Student: A tryptophan near the N terminus stands out in this site on the target, the regulatory protein RecX from Katanobacteria. The target sequence is: MPKRLWQTMENNPLFNKVLRFVSIRPRSKKEISDYIKTKLYKKRTPDEIDKDILGIMQSLEELNLVNDEFFARSFIEWRLASSNPKGFRIIRGELLVKGVDKCLVEELLGDEEYKEMEKKAAEKVVLKKSRNYKDPRALKNYVFSRGFSQAAVVFACGRGGI

The binder is a nanobody, which starts as: QVQLQESGGGLVQAGGSLRLSCAASGYTSSIIITGWYRQAPGKEREFVAAILSGGSWRYADSVKGRFTISRDNAKNTVYLQMNSLKPEDTAVYYCAALALIGGAKMYWGQGTQVTVSS

Predicted structure:
Amino acid sequence: MPKRLWQTMENNPLFNKVLRFVSIRPRSKKEISDYIKTKLYKKRTPDEIDKDILGIMQSLEELNLVNDEFFARSFIEWRLASSNPKGFRIIRGELLVKGVDKCLVEELLGDEEYKEMEKKAAEKVVLKKSRNYKDPRALKNYVFSRGFSQAAVVFACGRGGI
Amino acid sequence: QVQLQESGGGLVQAGGSLRLSCAASGYTSSIIITGWYRQAPGKEREFVAAILSGGSWRYADSVKGRFTISRDNAKNTVYLQMNSLKPEDTAVYYCAALALIGGAKMYWGQGTQVTVSS
């Protein structure tokens, strides 16, 4: 029986480091590529590094260990569930820096369930900061500065933040 | 070096539920990913769900919202709660563990049959 692609790498030290890296939390393809480049810096030519990345990435895909949609969903949910959450305007930029496709980012941030989660996260910020701001406009500006969409700011500050 | 034992399979009617267990023994501290795969007659083995050593989890699109993977580290056991079962879920379910014991190695259980009748 021919080996699966990842099995050709089972004794490769770099591949094993990448396996540990992805086992800690979901990683984007760009995060994995950057990790590999960091480990191979000055040791390989750019073309050799690109081939190493391709082979390792294909092995991770075969093992179901990399998926940018899953990464992006996990990231959005984690950010919005934080005790100090950030809104979609900041999350969008962070996902783009992580190399998630722009069309996918916009599709996910357009999801109605995620929009409801953002509104609830904005309410959490309002509740936490309401005693710090006597001026309702200052509280609204603070919530906006945390990256919340205008819809989430209006929802959270209009319902009971003041 | 890692042994996996599945349990909890059986016959269930469509819409029903089952809970699979995968008990691990041996070098369990070397396991970085534990997951479930399934194989229907005449088909290739397919990914179902996995839980990573860091605690995050993944699901195949076909089972999202219906299946939940979880782990009890004290018992070295991973569970797959399967709800709203469909006849299409009929398969042998295999527990799999990826471990780093010097090199990367995948360990498999013997499988447990799940049959969903219409």
């Amino acid at each position: 029986m021919p080996k699966r692609l990842w099995q050709t790498m089972e004794n490769n030290p770099l591949f094993n480091k990448v396996l540990r890296f992805v086992s800690i939390r979901p990683r984007s393809k760009k995060e994995i590529s950057d990790y590999i480049k960091t480990k191979l810096y000055k040791k390989r030519t750019p073309d050799e590094i690109d081939k190493d990345i391709l082979g390792i990435m294909q092995s991770l895909e075969e093992l179901n260990l990399v998926n940018d949609e899953f990464f992006a969903r996990s990231f959005i949910e984690w950010r919005l569930a934080s005790s100090n959450p950030k809104g979609f305007r900041i999350i969008r930029g962070e996902l783009l820096v992580k190399g998630v496709d722009k069309c996918l980012v916009e599709e996910l941030l357009g999801d109605e369930e995620y929009k409801e989660m953002e509104k609830k996260a904005a309410e959490k910020v309002v509740l936490k900061k309401s005693r710090n701001y006597k001026d309702p406009r200052a509280l609204k500006n603070y919530v906006f500065s945390r990256g919340f969409s205008q819809a989430a700011v209006v929802f959270a500050c209009g319902r009971g933040g003041i | 070096q890692v042994q996996l034992q599945e349990s909890g399979g059986g016959l269930v009617q469509a819409g029903g539920s089952l809970r699979l267990s995968c008990a691990a023994s041996g070098y369990t501290s070397s396991i970085i990913i534990t997951g479930w795969y399934r194989q229907a007659p005449g088909k290739e083995r397919e990914f179902v769900a996995a839980i990573l050593s860091g605690g995050s989890w993944r699901y195949a699109d076909s089972v999202k919202g219906r299946f939940t993977i979880s782990r009890d580290n004290a018992k070295n056991t991973v569970y797959l709660q399967m709800n709203s079962l469909k006849p299409e879920d009929t398969a042998v379910y295999y527990c799999a563990a990826l471990a780093l014991i010097g090199g990367a190695k995948m360990y498999w259980g013997q499988g447990t049959q799940v049959t969903v009748s219409s």

Tutor: That is target W6, numbering sequentially along each chain rather than by an antibody scheme. All structures and outcomes here are computed, and none is measured. Each mutant is compared with the parent, the best design so far.

Student: Binder I33 in CDR1 rests against target L65, and S53 in CDR2 hydrogen-bonds to target S23. Is I33→F + S53→T beneficial, detrimental or neutral?

Tutor: Beneficial, by prediction, so this becomes the parent. F33 still meets L65, which binder L52 now reaches too, while T53 only grazes S23. The ring may fill hydrophobic space better, but neither substitution can be credited alone.

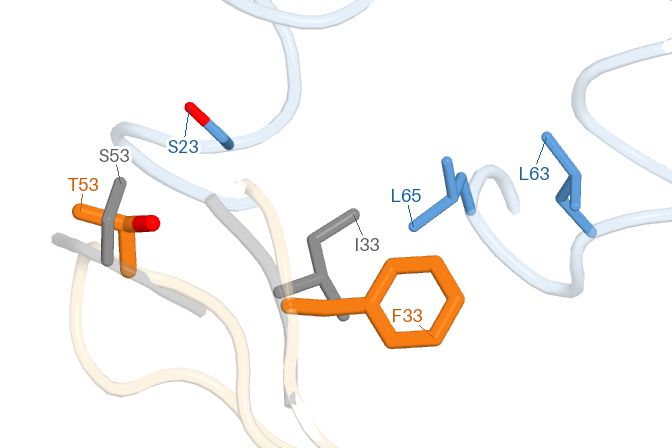
I33→F + S53→T, with old side chains gray, new ones orange, and target S23, L63 and L65 blue. Throughout, dashed lines are the polar contacts of just the one model drawn; the text follows the consensus of the predictions, so the two can differ.

Student: Binder L52 touches target S23 and L65. What happens with L52→N?

Tutor: Predicted binding is roughly unchanged, and the parent stays. N52 hydrogen-bonds to the S23 backbone, perhaps offsetting the loss of its L65 contact and of binder G54's bond to S23.

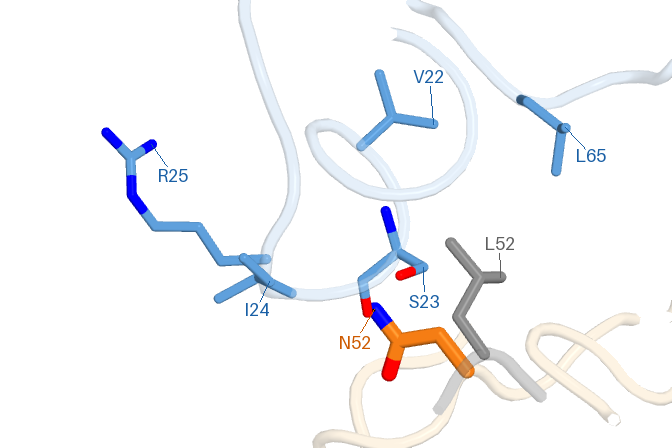
L52→N beside target S23 and L65.

Student: Binder F33 sits against target L65. Is F33→W a gain or a loss?

Tutor: A predicted loss. W33 keeps that contact and adds a hydrogen bond to the target L63 backbone, so the contacts don't explain it. The larger ring may fit less comfortably.

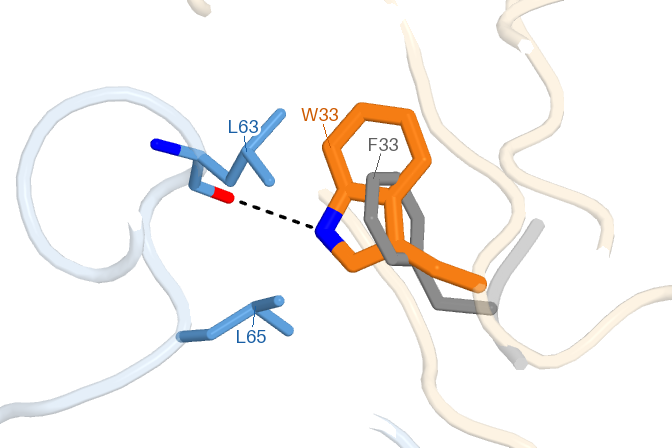
F33→W beside target L63 and L65.

Student: Binder F33 meets target L65, while L98 in CDR3 meets target W6 and L19. Does F33→A + L98→V weaken the interaction?

Tutor: Yes, the modelled interaction weakens greatly. A33 hardly reaches L65, and V98 merely brushes target L63. Shortening both side chains probably leaves hydrophobic surface uncovered.

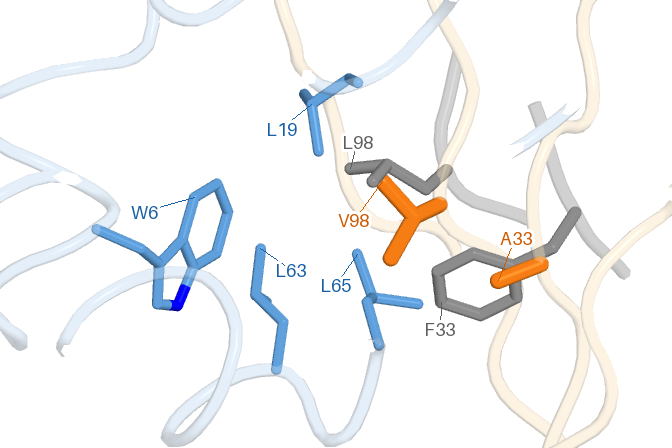
F33→A + L98→V among target W6, L19, L63 and L65.

Student: Binder G54 shares a backbone hydrogen bond with target S23, and L100 in CDR3 lies against target N16, L19 and R20. Which way does G54→S + L100→E move binding?

Tutor: Sharply downward, as computed. S54 keeps the bond, and E100 retains N16 and forms a salt bridge with R20, but leaves L19. Shielding a charge from water may cost more than the bridge repays, or serine may strain the loop.

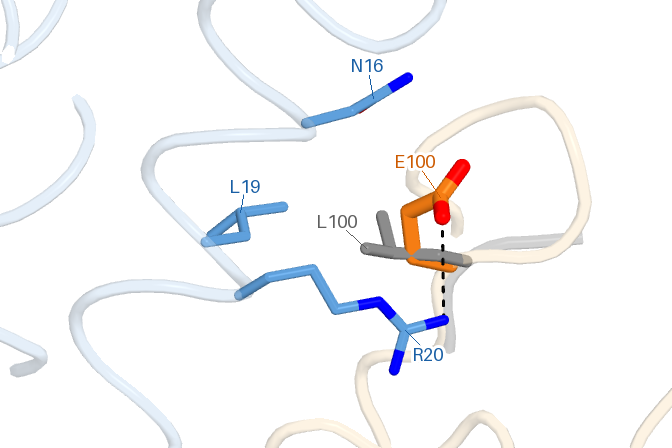
L100→E beside target N16, L19 and R20.

Student: Binder I32 in CDR1 contacts target R20 and S23, and G54 bonds to that same serine. How would you label I32→W + G54→L?

Tutor: Strongly detrimental in the prediction. No reliable binding arrangement emerges, so there are no contacts to interpret. Added bulk at either position could be responsible.

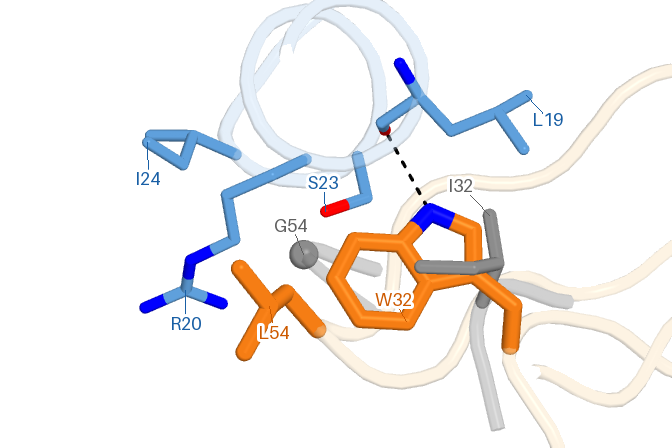
I32→W + G54→L near target L19, R20, S23 and I24.

Student: What happens if G54→V alone replaces the glycine bonded to target S23?

Tutor: Binding is expected to get weaker. V54 loses the bond and only skims target I24, R25 and P26, although binder T53 now bonds to the S23 backbone. Glycine's small size and flexibility probably suit this close approach.

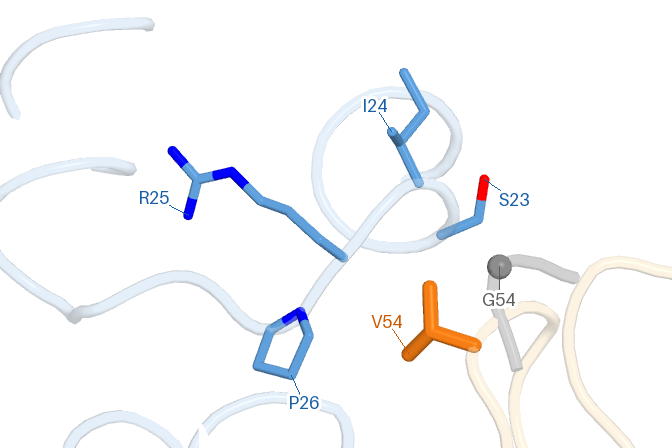
G54→V beside target S23, I24, R25 and P26.

Student: Binder F33 leans on target L65, and K105 in CDR3 just grazes target W6. Is F33→V + K105→P a gain or a loss?

Tutor: A large predicted loss, with no dependable placement of the binder. Valine may be too short, or proline may distort CDR3 by restricting its backbone.

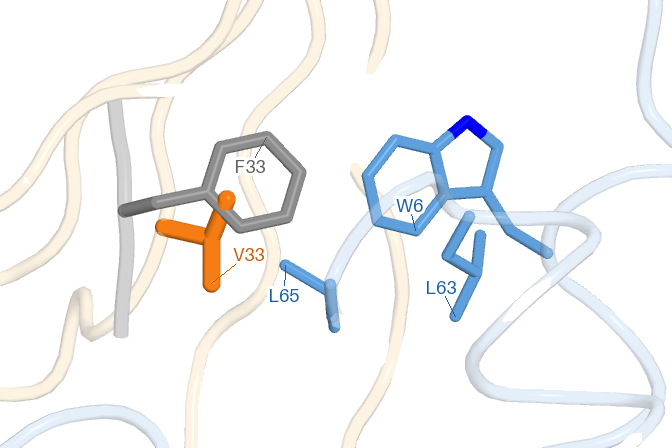
F33→V with target W6, L63 and L65.

Student: Binder R58 in CDR2 bonds to the target N64 backbone and touches F70, while binder L100 covers target N16, L19 and R20. Does R58→H + L100→V weaken the interaction?

Tutor: No, the computed interaction is essentially unaffected, and the parent stays. H58 keeps F70 without the hydrogen bond, and V100 keeps N16 and R20. The retained packing may be what matters most.

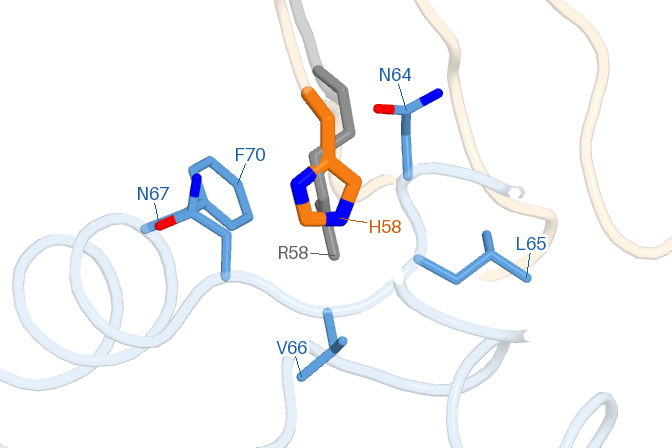
R58→H near target N64, L65 and F70.

Student: With binder F33 on target L65, and binder L100 on target N16, L19 and R20, which direction does F33→M + L100→N take binding?

Tutor: Steeply downward, the model predicts. M33 still reaches L65, but N100 holds only N16. As with glutamate, a polar side chain may suit position 100 poorly, though both mutants carry a second substitution.

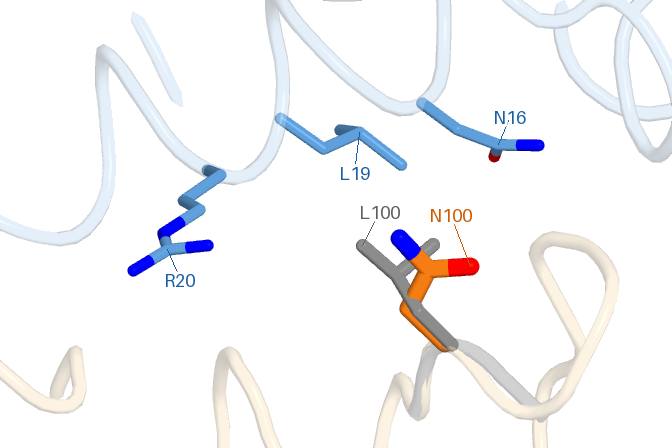
L100→N beside target N16, L19 and R20.

Student: Binder W57 in CDR2 makes only glancing contact with target F70. Which label fits W57→T?

Tutor: Beneficial, as modelled, and T57 joins F33 and T53 in the parent. It too scarcely reaches F70, so the contacts offer no explanation. Threonine might favor the local strand conformation.

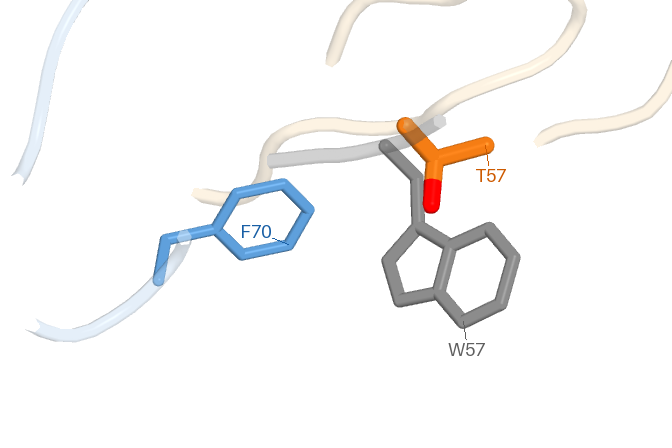
W57→T near target F70.

Student: In this parent, binder L98 meets target W6 and L19, and binder L100 meets target N16 and R20. What happens with L98→F + L100→F?

Tutor: Predicted binding gets weaker. F98 keeps its partners and adds target L63, while F100 loses R20. Rigid rings may follow these helices less well than leucines, though either substitution could be the cause.

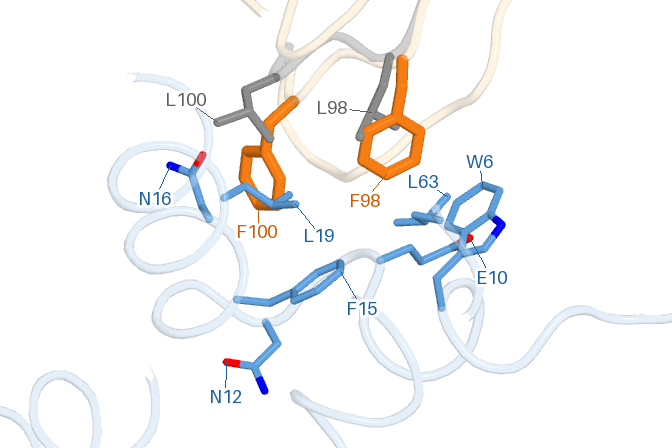
L98→F + L100→F among target W6, N16, L19 and L63.

Student: Binder F33 still rests on target L65, with binder K105 brushing target W6. Is F33→A + K105→P a gain or a loss?

Tutor: A large computed loss, and the binder's placement is uncertain. Both mutants containing P105 fare this way, but both also shrink F33, so proline's share is unresolved.

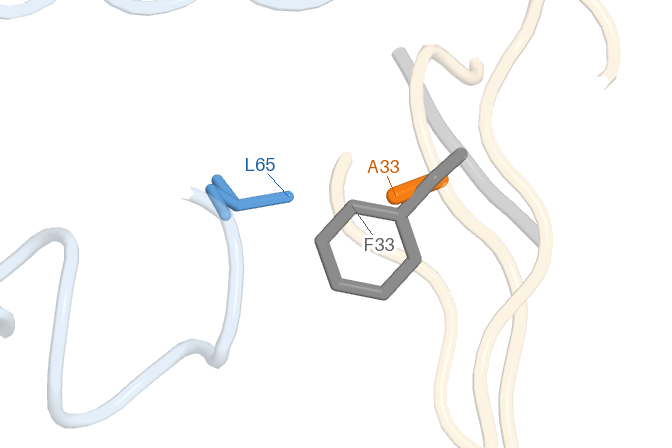
F33→A beside target L65.

Student: Binder G54 bonds to target S23, and binder L98 lies against target W6 and L19. Does G54→Q + L98→V weaken the interaction?

Tutor: Yes, severely, according to the prediction, which yields no trustworthy complex. Crowding at 54 and reduced reach at 98 would both fit the earlier mutants.

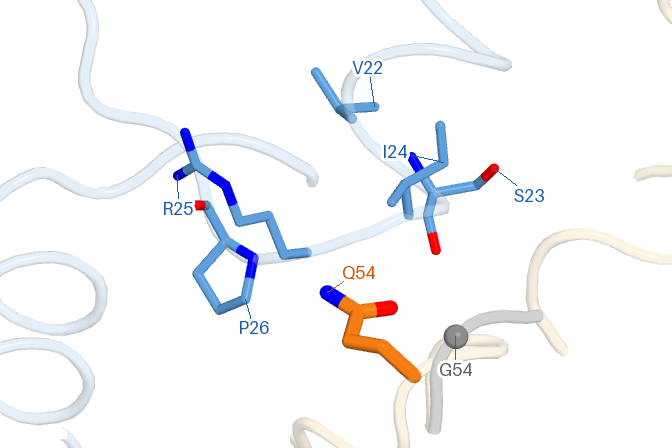
G54→Q beside target V22 through P26.

Student: Binder M106 in CDR3 presses against target W6. Which way does M106→V shift binding?

Tutor: Far downward, in the model. V106 still touches W6, but binder L98 trades W6 and L19 for target L63. Methionine's long, flexible side chain may hold this hydrophobic cluster together.

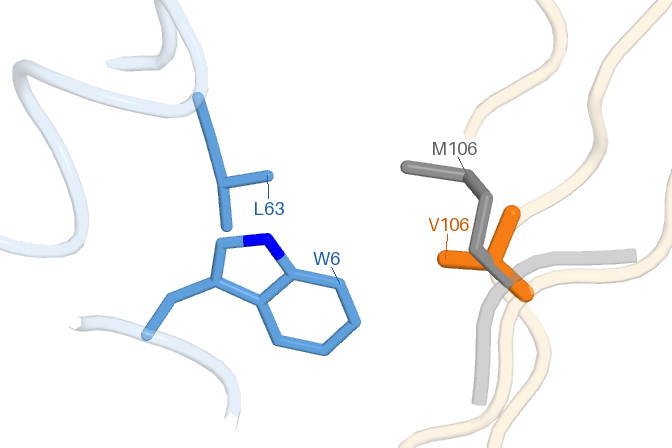
M106→V near target W6 and L63.

Student: Binder R58 bonds to the target N64 backbone and lies against F70. Is R58→G beneficial, detrimental or neutral?

Tutor: Detrimental, by prediction. G58 makes no consistent contact with the target. Since the histidine mutant keeps F70 and holds level, losing that packing is a plausible cause, as is a looser backbone.

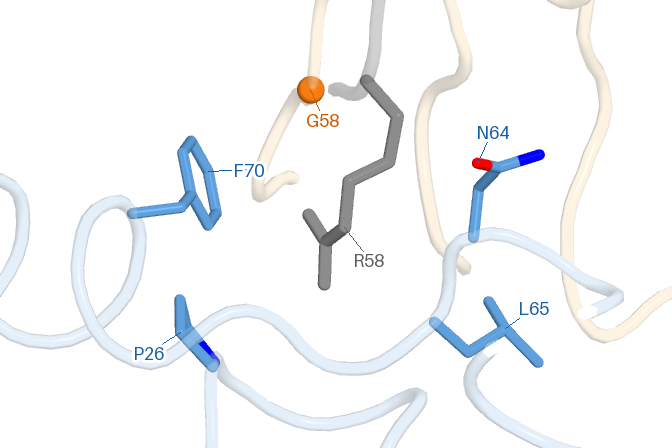
R58→G near target P26, N64, L65 and F70.

Student: Which design comes out best overall?

Tutor: The one carrying I33→F + S53→T + W57→T. It is predicted to bind better than the start, with a confidently modelled interface. Its sequence is: QVQLQESGGGLVQAGGSLRLSCAASGYTSSIIFTGWYRQAPGKEREFVAAILTGGSTRYADSVKGRFTISRDNAKNTVYLQMNSLKPEDTAVYYCAALALIGGAKMYWGQGTQVTVSS

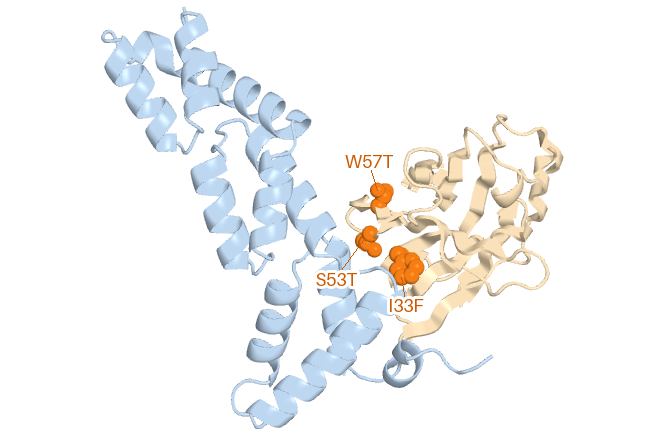
The final complex, with the target pale blue, the binder pale orange, and the side chains of binder F33, T53 and T57 as orange spheres.

Student: So what does this target want from a binder?

Tutor: The predictions favor well-sized hydrophobic side chains alongside backbone hydrogen bonds. In CDR3, that means L98 on target W6 and L19, M106 on W6, and the A104 backbone bonded to target E10. Position 100 seems to suit an aliphatic residue, leucine or perhaps valine, against target N16 and R20.

In CDR1, I32 covers target L19, R20 and S23, and phenylalanine at 33 is favored over tryptophan against target L65. In CDR2, the predictions favor glycine at 54 for the backbone bond to target S23, threonine over tryptophan at 57, and a side chain at 58 that reaches target F70.

They argue against valine at 54 or 106 and glycine at 58. Less certainly, because these substitutions come in pairs, they disfavor other replacements of G54, shrinking 33 or 98, polar residues at 100, rings at both 98 and 100, tryptophan at 32 and proline at 105. An extra hydrogen bond or salt bridge does not by itself ensure better predicted binding.